Biochemist: Our target is a transcriptional activator, or possibly one domain of it, and the binder is a 69-residue minibinder.

Target sequence: MELSKKRLAALEEDFEDYCQIDRLIAIRSLEIEHPWRESDGNIGGGRASTINKPQESITLKKDADKQLNRLLSLRRQGDNAINRMNDEQLNIFSIRFKSDGYYDWDTIGDLTHNPHSQIYRKRYKILELLANEQGIC

Starting binder: HLSEEERKKLEEFAKELEAATTSDEAWAVMDKVLKTSKSEEGKELARKAYEKFAELHRLEREAKKKEQQ

Backbone model:
């Protein structure tokens, strides 16, 4: 089954997140450990909900957090996709996704001796590896 | 058309590329060339830098696998 342009764009965004995945996981974990909650009651807002959580309760909340679980799954999916890449795919991936997205695909094609149609086919194959890990194709 | 300043910078980058011994060093040259020059001479040097980067990166990955055995 061929991937649509919309899915390819989403997969590029996922690889961008993957290249920052440990940072994203750390941020979400801190949000769970230090939750901000609206208090019911008066305007003063000084009334605290139950915020004193033992370490076991924090662990259970992390296990149930859908955002954190998505990030952990993306890290696994990205790791698996990387493990399936050949040398050229790894180099193209590094140029595109580990460089702040500074280089567009045509520049990468010129660097790697891939004409326009060839670099976009290789882009497709790289993104397909992540899609396969996500169960899309 | 290259300016004399641009040509001198590319000559300096070519020397840096010849001296590079790690993939990170070759990458840094490639990045400098692409940010300095849009000329065909600059693009050709950037392609050479990429080729050296790719070879050094491959060798470094192979050495890392042997170290982990």
């Amino acid at each position: 089954m061929e991937l649509s342009k919309k899915r390819l764009a989403a997969l590029e965004e996922d690889f961008e997140d993957y290249c920052q995945i440990d940072r994203l996981i750390a941020i979400r974990s801190l949000e769970i450990e230090h939750p901000w909650r609206e208090s019911d009651g008066n305007i003063g807002g000084g009334r605290a909900s139950t915020i004193n959580k033992p370490q076991e309760s924090i662990t259970l909340k992390k296990d149930a957090d859908k955002q954190l679980n998505r990030l952990l799954s993306l890290r696994r999916q990205g790791d698996n996709a990387i493990n399936r890449m050949n040398d050229e795919q790894l180099n193209i991936f590094s140029i595109r996704f580990k460089s702040d997205g500074y280089y567009d695909w045509d520049t990468i094609g010129d660097l790697t001796h891939n004409p326009h149609s060839q670099i976009y086919r290789k882009r497709y194959k790289i993104l397909e590896l992540l899609a396969n890990e996500q169960g899309i194709c | 058309h290259l300016s004399e300043e641009e040509r001198k910078k590319l000559e300096e980058f070519a020397k840096e590329l010849e001296a590079a011994t790690t993939s990170d060093e070759a990458w840094a040259v490639m990045d400098k060339v692409l940010k300095t020059s849009k000329s065909e001479e600059g693009k050709e040097l950037a392609r050479k830098a990429y080729e050296k980067f790719a070879e050094l990166h491959r060798l470094e990955r192979e050495a890392k696998k042997k170290e982990q055995q």

What is the site like?

Structural biologist: It spans target helices and loops, mixing hydrophobic I95, Y103 and L111 with polar N91 and S94 and acidic D87 and D110. The binder meets it with helices 2 and 3. Nothing here is measured: structures are computed, and each effect reflects how a prediction model rates the interface. Each design is built on and compared with the best so far, called the reference.

Biochemist: What does Y50K do in the binder's helix 3?

Structural biologist: It greatly reduces predicted binding. Y50 lies against the target's N91, I95, L111 and T112, whereas the lysine design cannot be placed reliably. A flexible, charged chain probably suits that partly hydrophobic patch poorly.

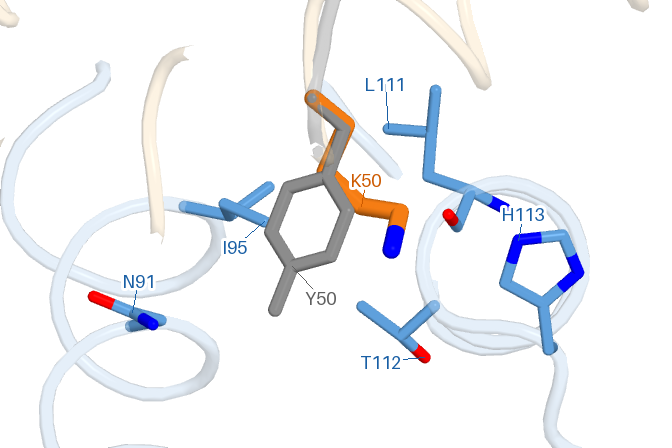
Y50K, laid onto the earlier design's pose, with the old side chain gray, the new one orange, and target N91, I95, L111, T112 and H113 blue. The close-ups each come from a single predicted structure, whose polar contacts are dashed; the discussion ignores those that don't recur across predictions.

Biochemist: And F53Y with R61N, on the same helix?

Structural biologist: Predicted binding is sharply reduced. In the reference, F53 touches target N91, while R61 forms a salt bridge with target D87 and rests on L90. The new pose is uncertain. Asparagine cannot keep that charge pairing, but either edit could be responsible.

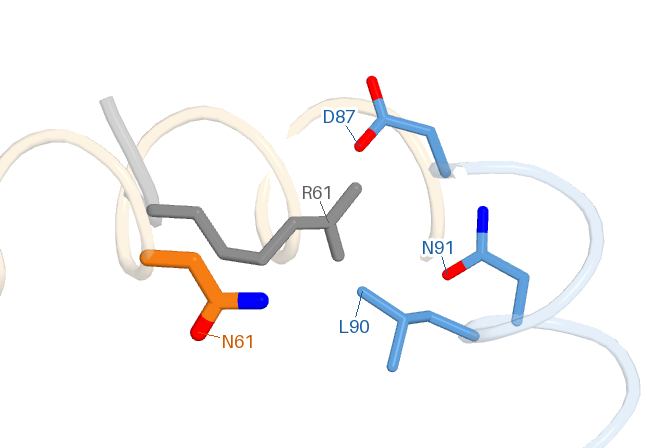
R61N beside target D87, L90 and N91.

Biochemist: How does L34M fare in helix 2?

Structural biologist: Predicted binding is improved, and this becomes the reference. Both leucine and methionine pack against target Y103 and L111, so the contacts alone don't explain the gain. The more flexible methionine may fit that surface more comfortably.

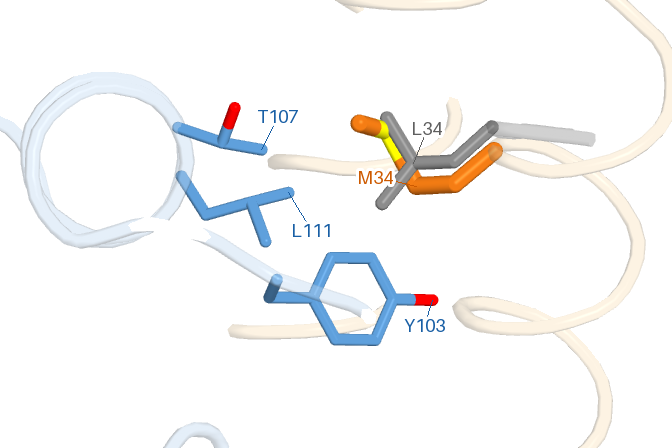
L34M with target Y103, T107 and L111.

Biochemist: What about R61L?

Structural biologist: That design has greatly reduced predicted binding. Arginine contacts target D87 and L90; with leucine, no dependable pose emerges. Leucine could suit L90 but cannot pair with the acid, which suggests that arginine's charge and reach matter.

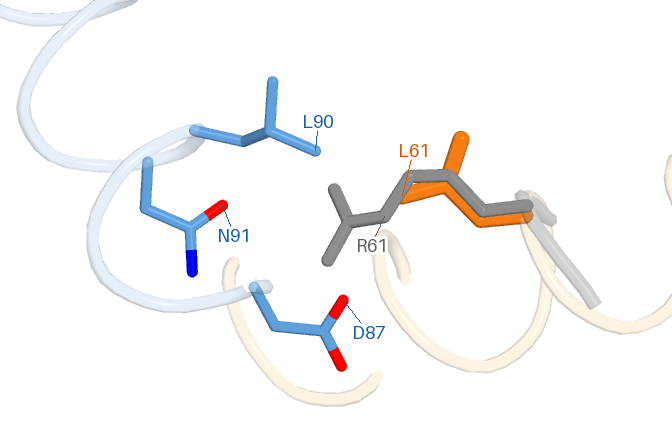
R61L near target D87, L90 and N91.

Biochemist: What happens with F53N?

Structural biologist: Predicted binding is reduced. The phenylalanine ring leans on target N91, while asparagine finds no lasting contact. It is probably too small to cover the same surface.

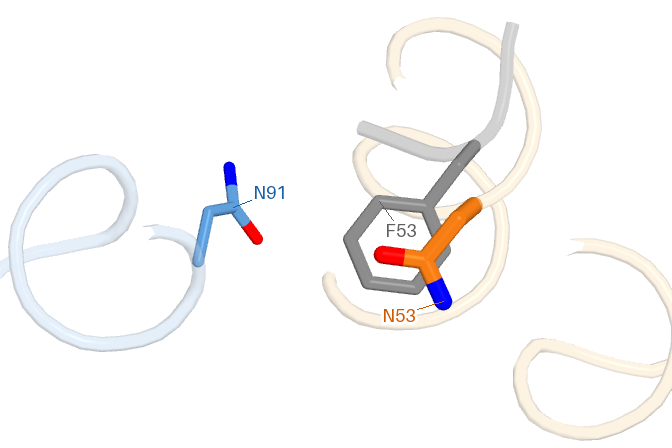
F53N next to target N91.

Biochemist: And M34P together with R58K?

Structural biologist: The pair reduces predicted binding severely. M34 sits against target Y103 and L111, and R58, in helix 3, only grazes target D87. The edited binder has no clear placement. I suspect proline, which lacks the backbone NH needed to continue helix 2, but the edits aren't separated.

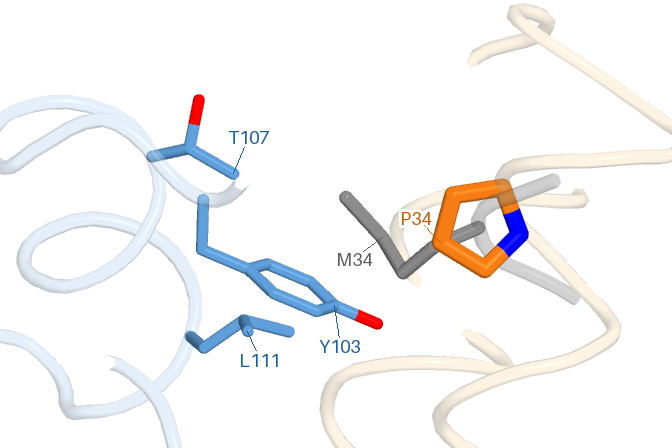
M34P beside target Y103, T107 and L111.

Biochemist: What does W27L do in helix 2?

Structural biologist: It greatly improves predicted binding. Tryptophan lies on target S94 and I95, while leucine meets S99 instead. Binder M30 gains packing against target I95 and Y103, and binder D31 gains a hydrogen bond to the target's D100 backbone, though binder K35 leaves target Y102. The smaller side chain may let the helix settle better. The reference now carries W27L and L34M.

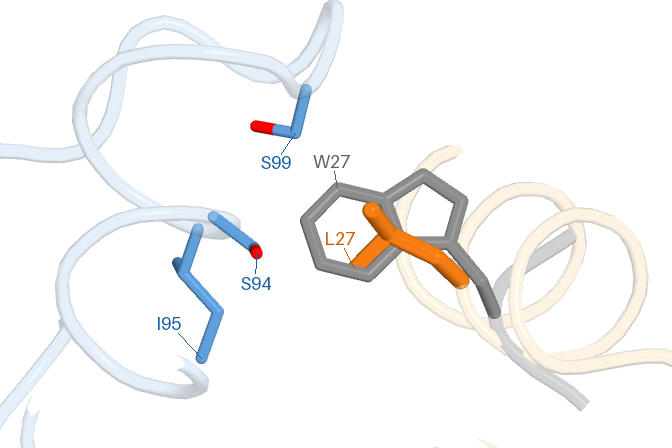
W27L with target S94, I95 and S99.

Biochemist: How about Y50I?

Structural biologist: Predicted binding is reduced. Isoleucine keeps target I95 and L111 but loses N91 and T112, plausibly because it is shorter. Helix 2 contacts shift too: binder L27 trades target S99 for K98, binder D24 forms a salt bridge with that lysine, and binder D31 loses its bond to target D100.

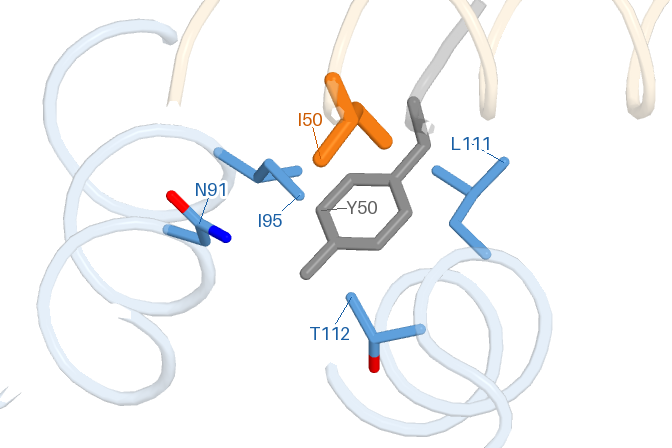
Y50I among target N91, I95, L111 and T112.

Biochemist: And F53H?

Structural biologist: Here predicted binding is greatly reduced. F53 packs against target N91 and S94 in this reference, but histidine only brushes them, and binder Y50 loses target L111. A larger, nonpolar ring seems preferable, although the contacts don't establish why histidine costs more than asparagine does in the earlier background.

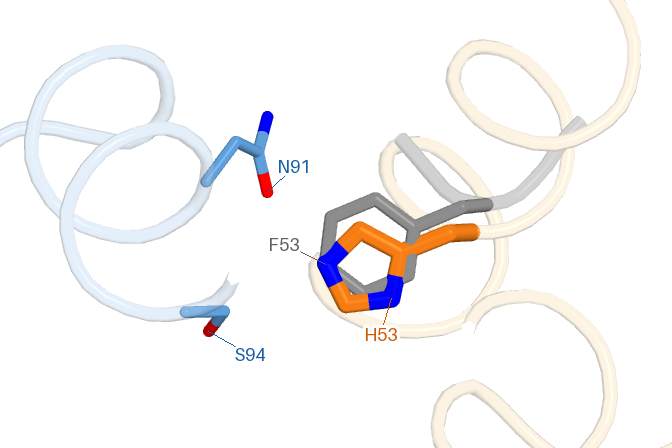
F53H beside target N91 and S94.

Biochemist: What comes of D31K with F53Q?

Structural biologist: A large reduction in predicted binding. D31 hydrogen-bonds to target Y103 and the D100 backbone, and F53 covers target N91 and S94; the new design has no trustworthy pose. Lysine looks attractive because D31 sits near the like charge of D100, but it cannot accept hydrogen bonds as aspartate does. Losing the F53 ring could also account for the result.

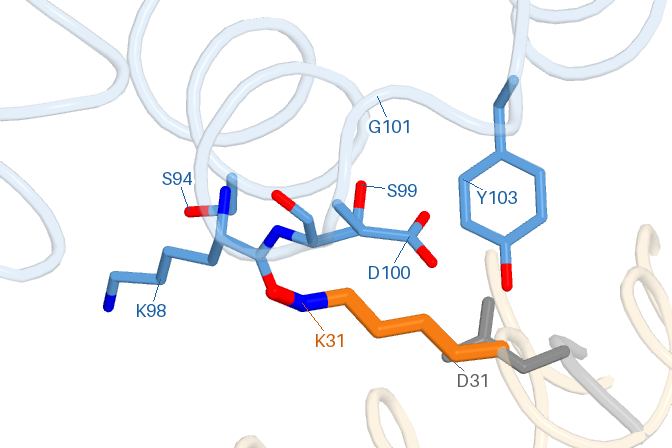
D31K with target S99, D100, G101 and Y103.

Biochemist: What does Y50F do?

Structural biologist: It reduces predicted binding substantially. Phenylalanine retains target N91, I95 and T112 but loses L111. Tyrosine's hydroxyl may help position the ring, yet isoleucine also lacks it and costs less, so the size of the drop remains unexplained.

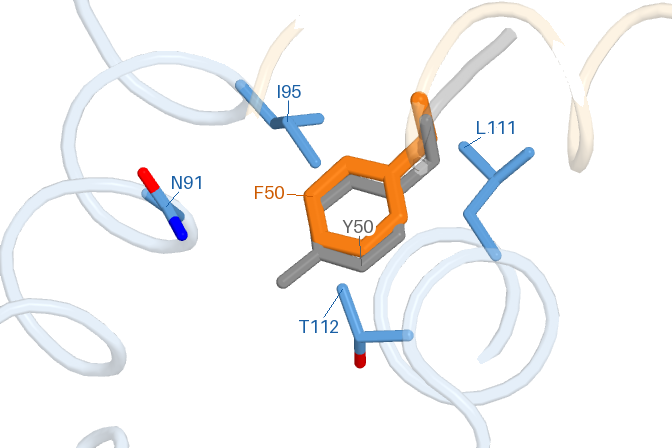
Y50F against target N91, I95, L111 and T112.

Biochemist: And R47H with H57Q, both in helix 3?

Structural biologist: Together they improve predicted binding, and both join the reference. R47's salt bridge with target D110 gives way to an H47 hydrogen bond to that residue's backbone, plus packing on target L111 and H113. Q57 keeps histidine's contact with target L90 and hydrogen bond to N91, and adds a bond to S94. Elsewhere, binder R61 bonds to the target's I82 backbone, and target L111 gains binder M34 while losing Y50. Either edit, or both, may supply the benefit.

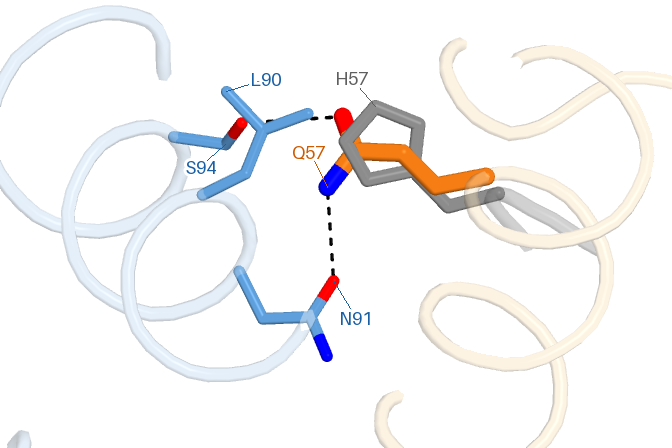
H57Q near target L90, N91 and S94.

Biochemist: How do M30W and E51V fare together?

Structural biologist: Predicted binding is strongly reduced. Tryptophan touches the same target residues as methionine, I95, Y103 and L111, but binder L27, D31 and M34 lose contacts with target S99, D100 and L111, respectively. New contacts with target K98 and Y102 appear, so the bulk may displace helix 2. Valine also loses E51's faint touch on target H113, leaving the cause unresolved.

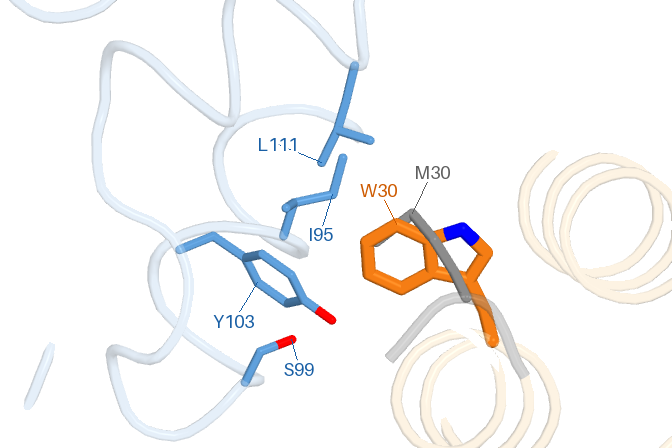
M30W among target I95, S99, Y103 and L111.

Biochemist: What about Y50T with A54L?

Structural biologist: This design shows greatly reduced predicted binding. Y50 rests on target N91, I95 and T112, and A54, a helical turn away, just reaches N91. After the edits, the binder's position is uncertain. Threonine may leave a gap, leucine may crowd the interface, or both.

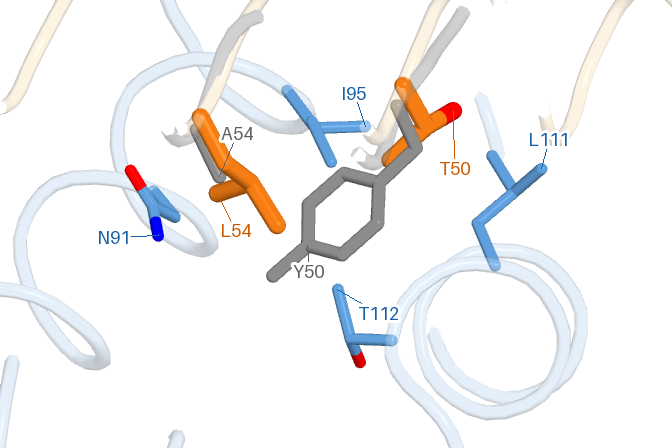
Y50T and A54L with target N91, I95, L111 and T112.

Biochemist: And D31H with Q57E?

Structural biologist: They reduce predicted binding. H31 still hydrogen-bonds to target Y103 and now packs on it and S99, but the D100 backbone bond goes, and binder L27 loses S99. E57 keeps glutamine's contacts and adds a bond to the target's N91 backbone. The lost contacts point toward position 31, though partly burying a charge at 57 could also be costly.

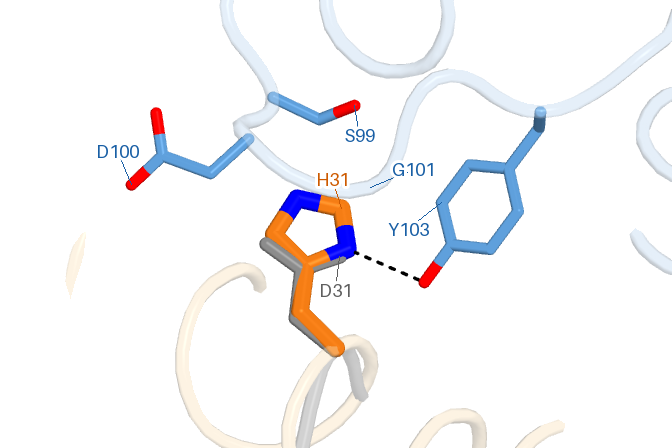
D31H beside target S99, D100, G101 and Y103.

Biochemist: What does M30E do?

Structural biologist: Predicted binding is reduced. Glutamate still touches target Y103 and L111 and gains a hydrogen bond to Y103, but it loses I95, and binder M34 loses target L111. The new bond probably doesn't repay the cost of putting a charge on this hydrophobic patch.

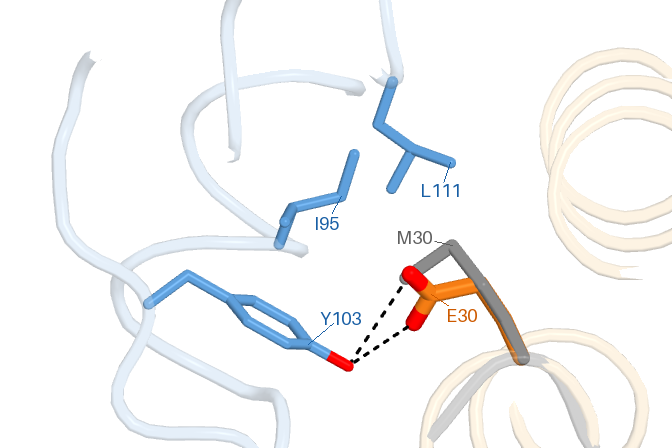
M30E with target I95, Y103 and L111.

Biochemist: Which design is best overall?

Structural biologist: The reference carrying W27L, L34M, R47H and H57Q. Its predicted binding is greatly improved over the start, and its interface is modelled with confidence.

Final binder: HLSEEERKKLEEFAKELEAATTSDEALAVMDKVMKTSKSEEGKELAHKAYEKFAELQRLEREAKKKEQQ

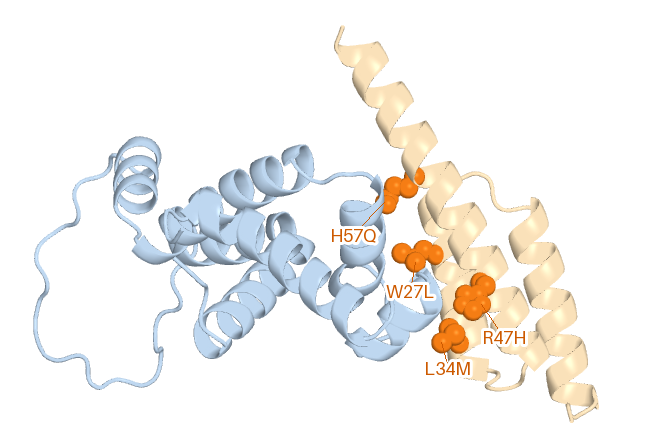
The whole final complex, with the target pale blue, the binder pale orange, and side chains that differ from the start as orange spheres.

Biochemist: So what does this target want from a binder?

Structural biologist: On binder helix 2, the predictions favor medium-sized hydrophobic side chains: leucine at 27 against target S99, and methionines at 30 and 34 over the patch formed by target I95, Y103 and L111. Aspartate at 31 adds hydrogen bonds to the neighboring target loop.

On helix 3, they favor tyrosine at 50 against target N91, I95 and T112, phenylalanine at 53 over target N91 and S94, and arginine at 61 paired with target D87. Histidine at 47 and glutamine at 57 combine packing with hydrogen bonds, though they are supported only as a pair.

The predictions argue against tryptophan at 27, glutamate at 30, smaller polar residues at 53, loss of the charge at 61, and replacing Y50, even with phenylalanine. Tryptophan at 30, lysine or histidine at 31, and proline at 34 also look risky, but that evidence comes only from combined edits.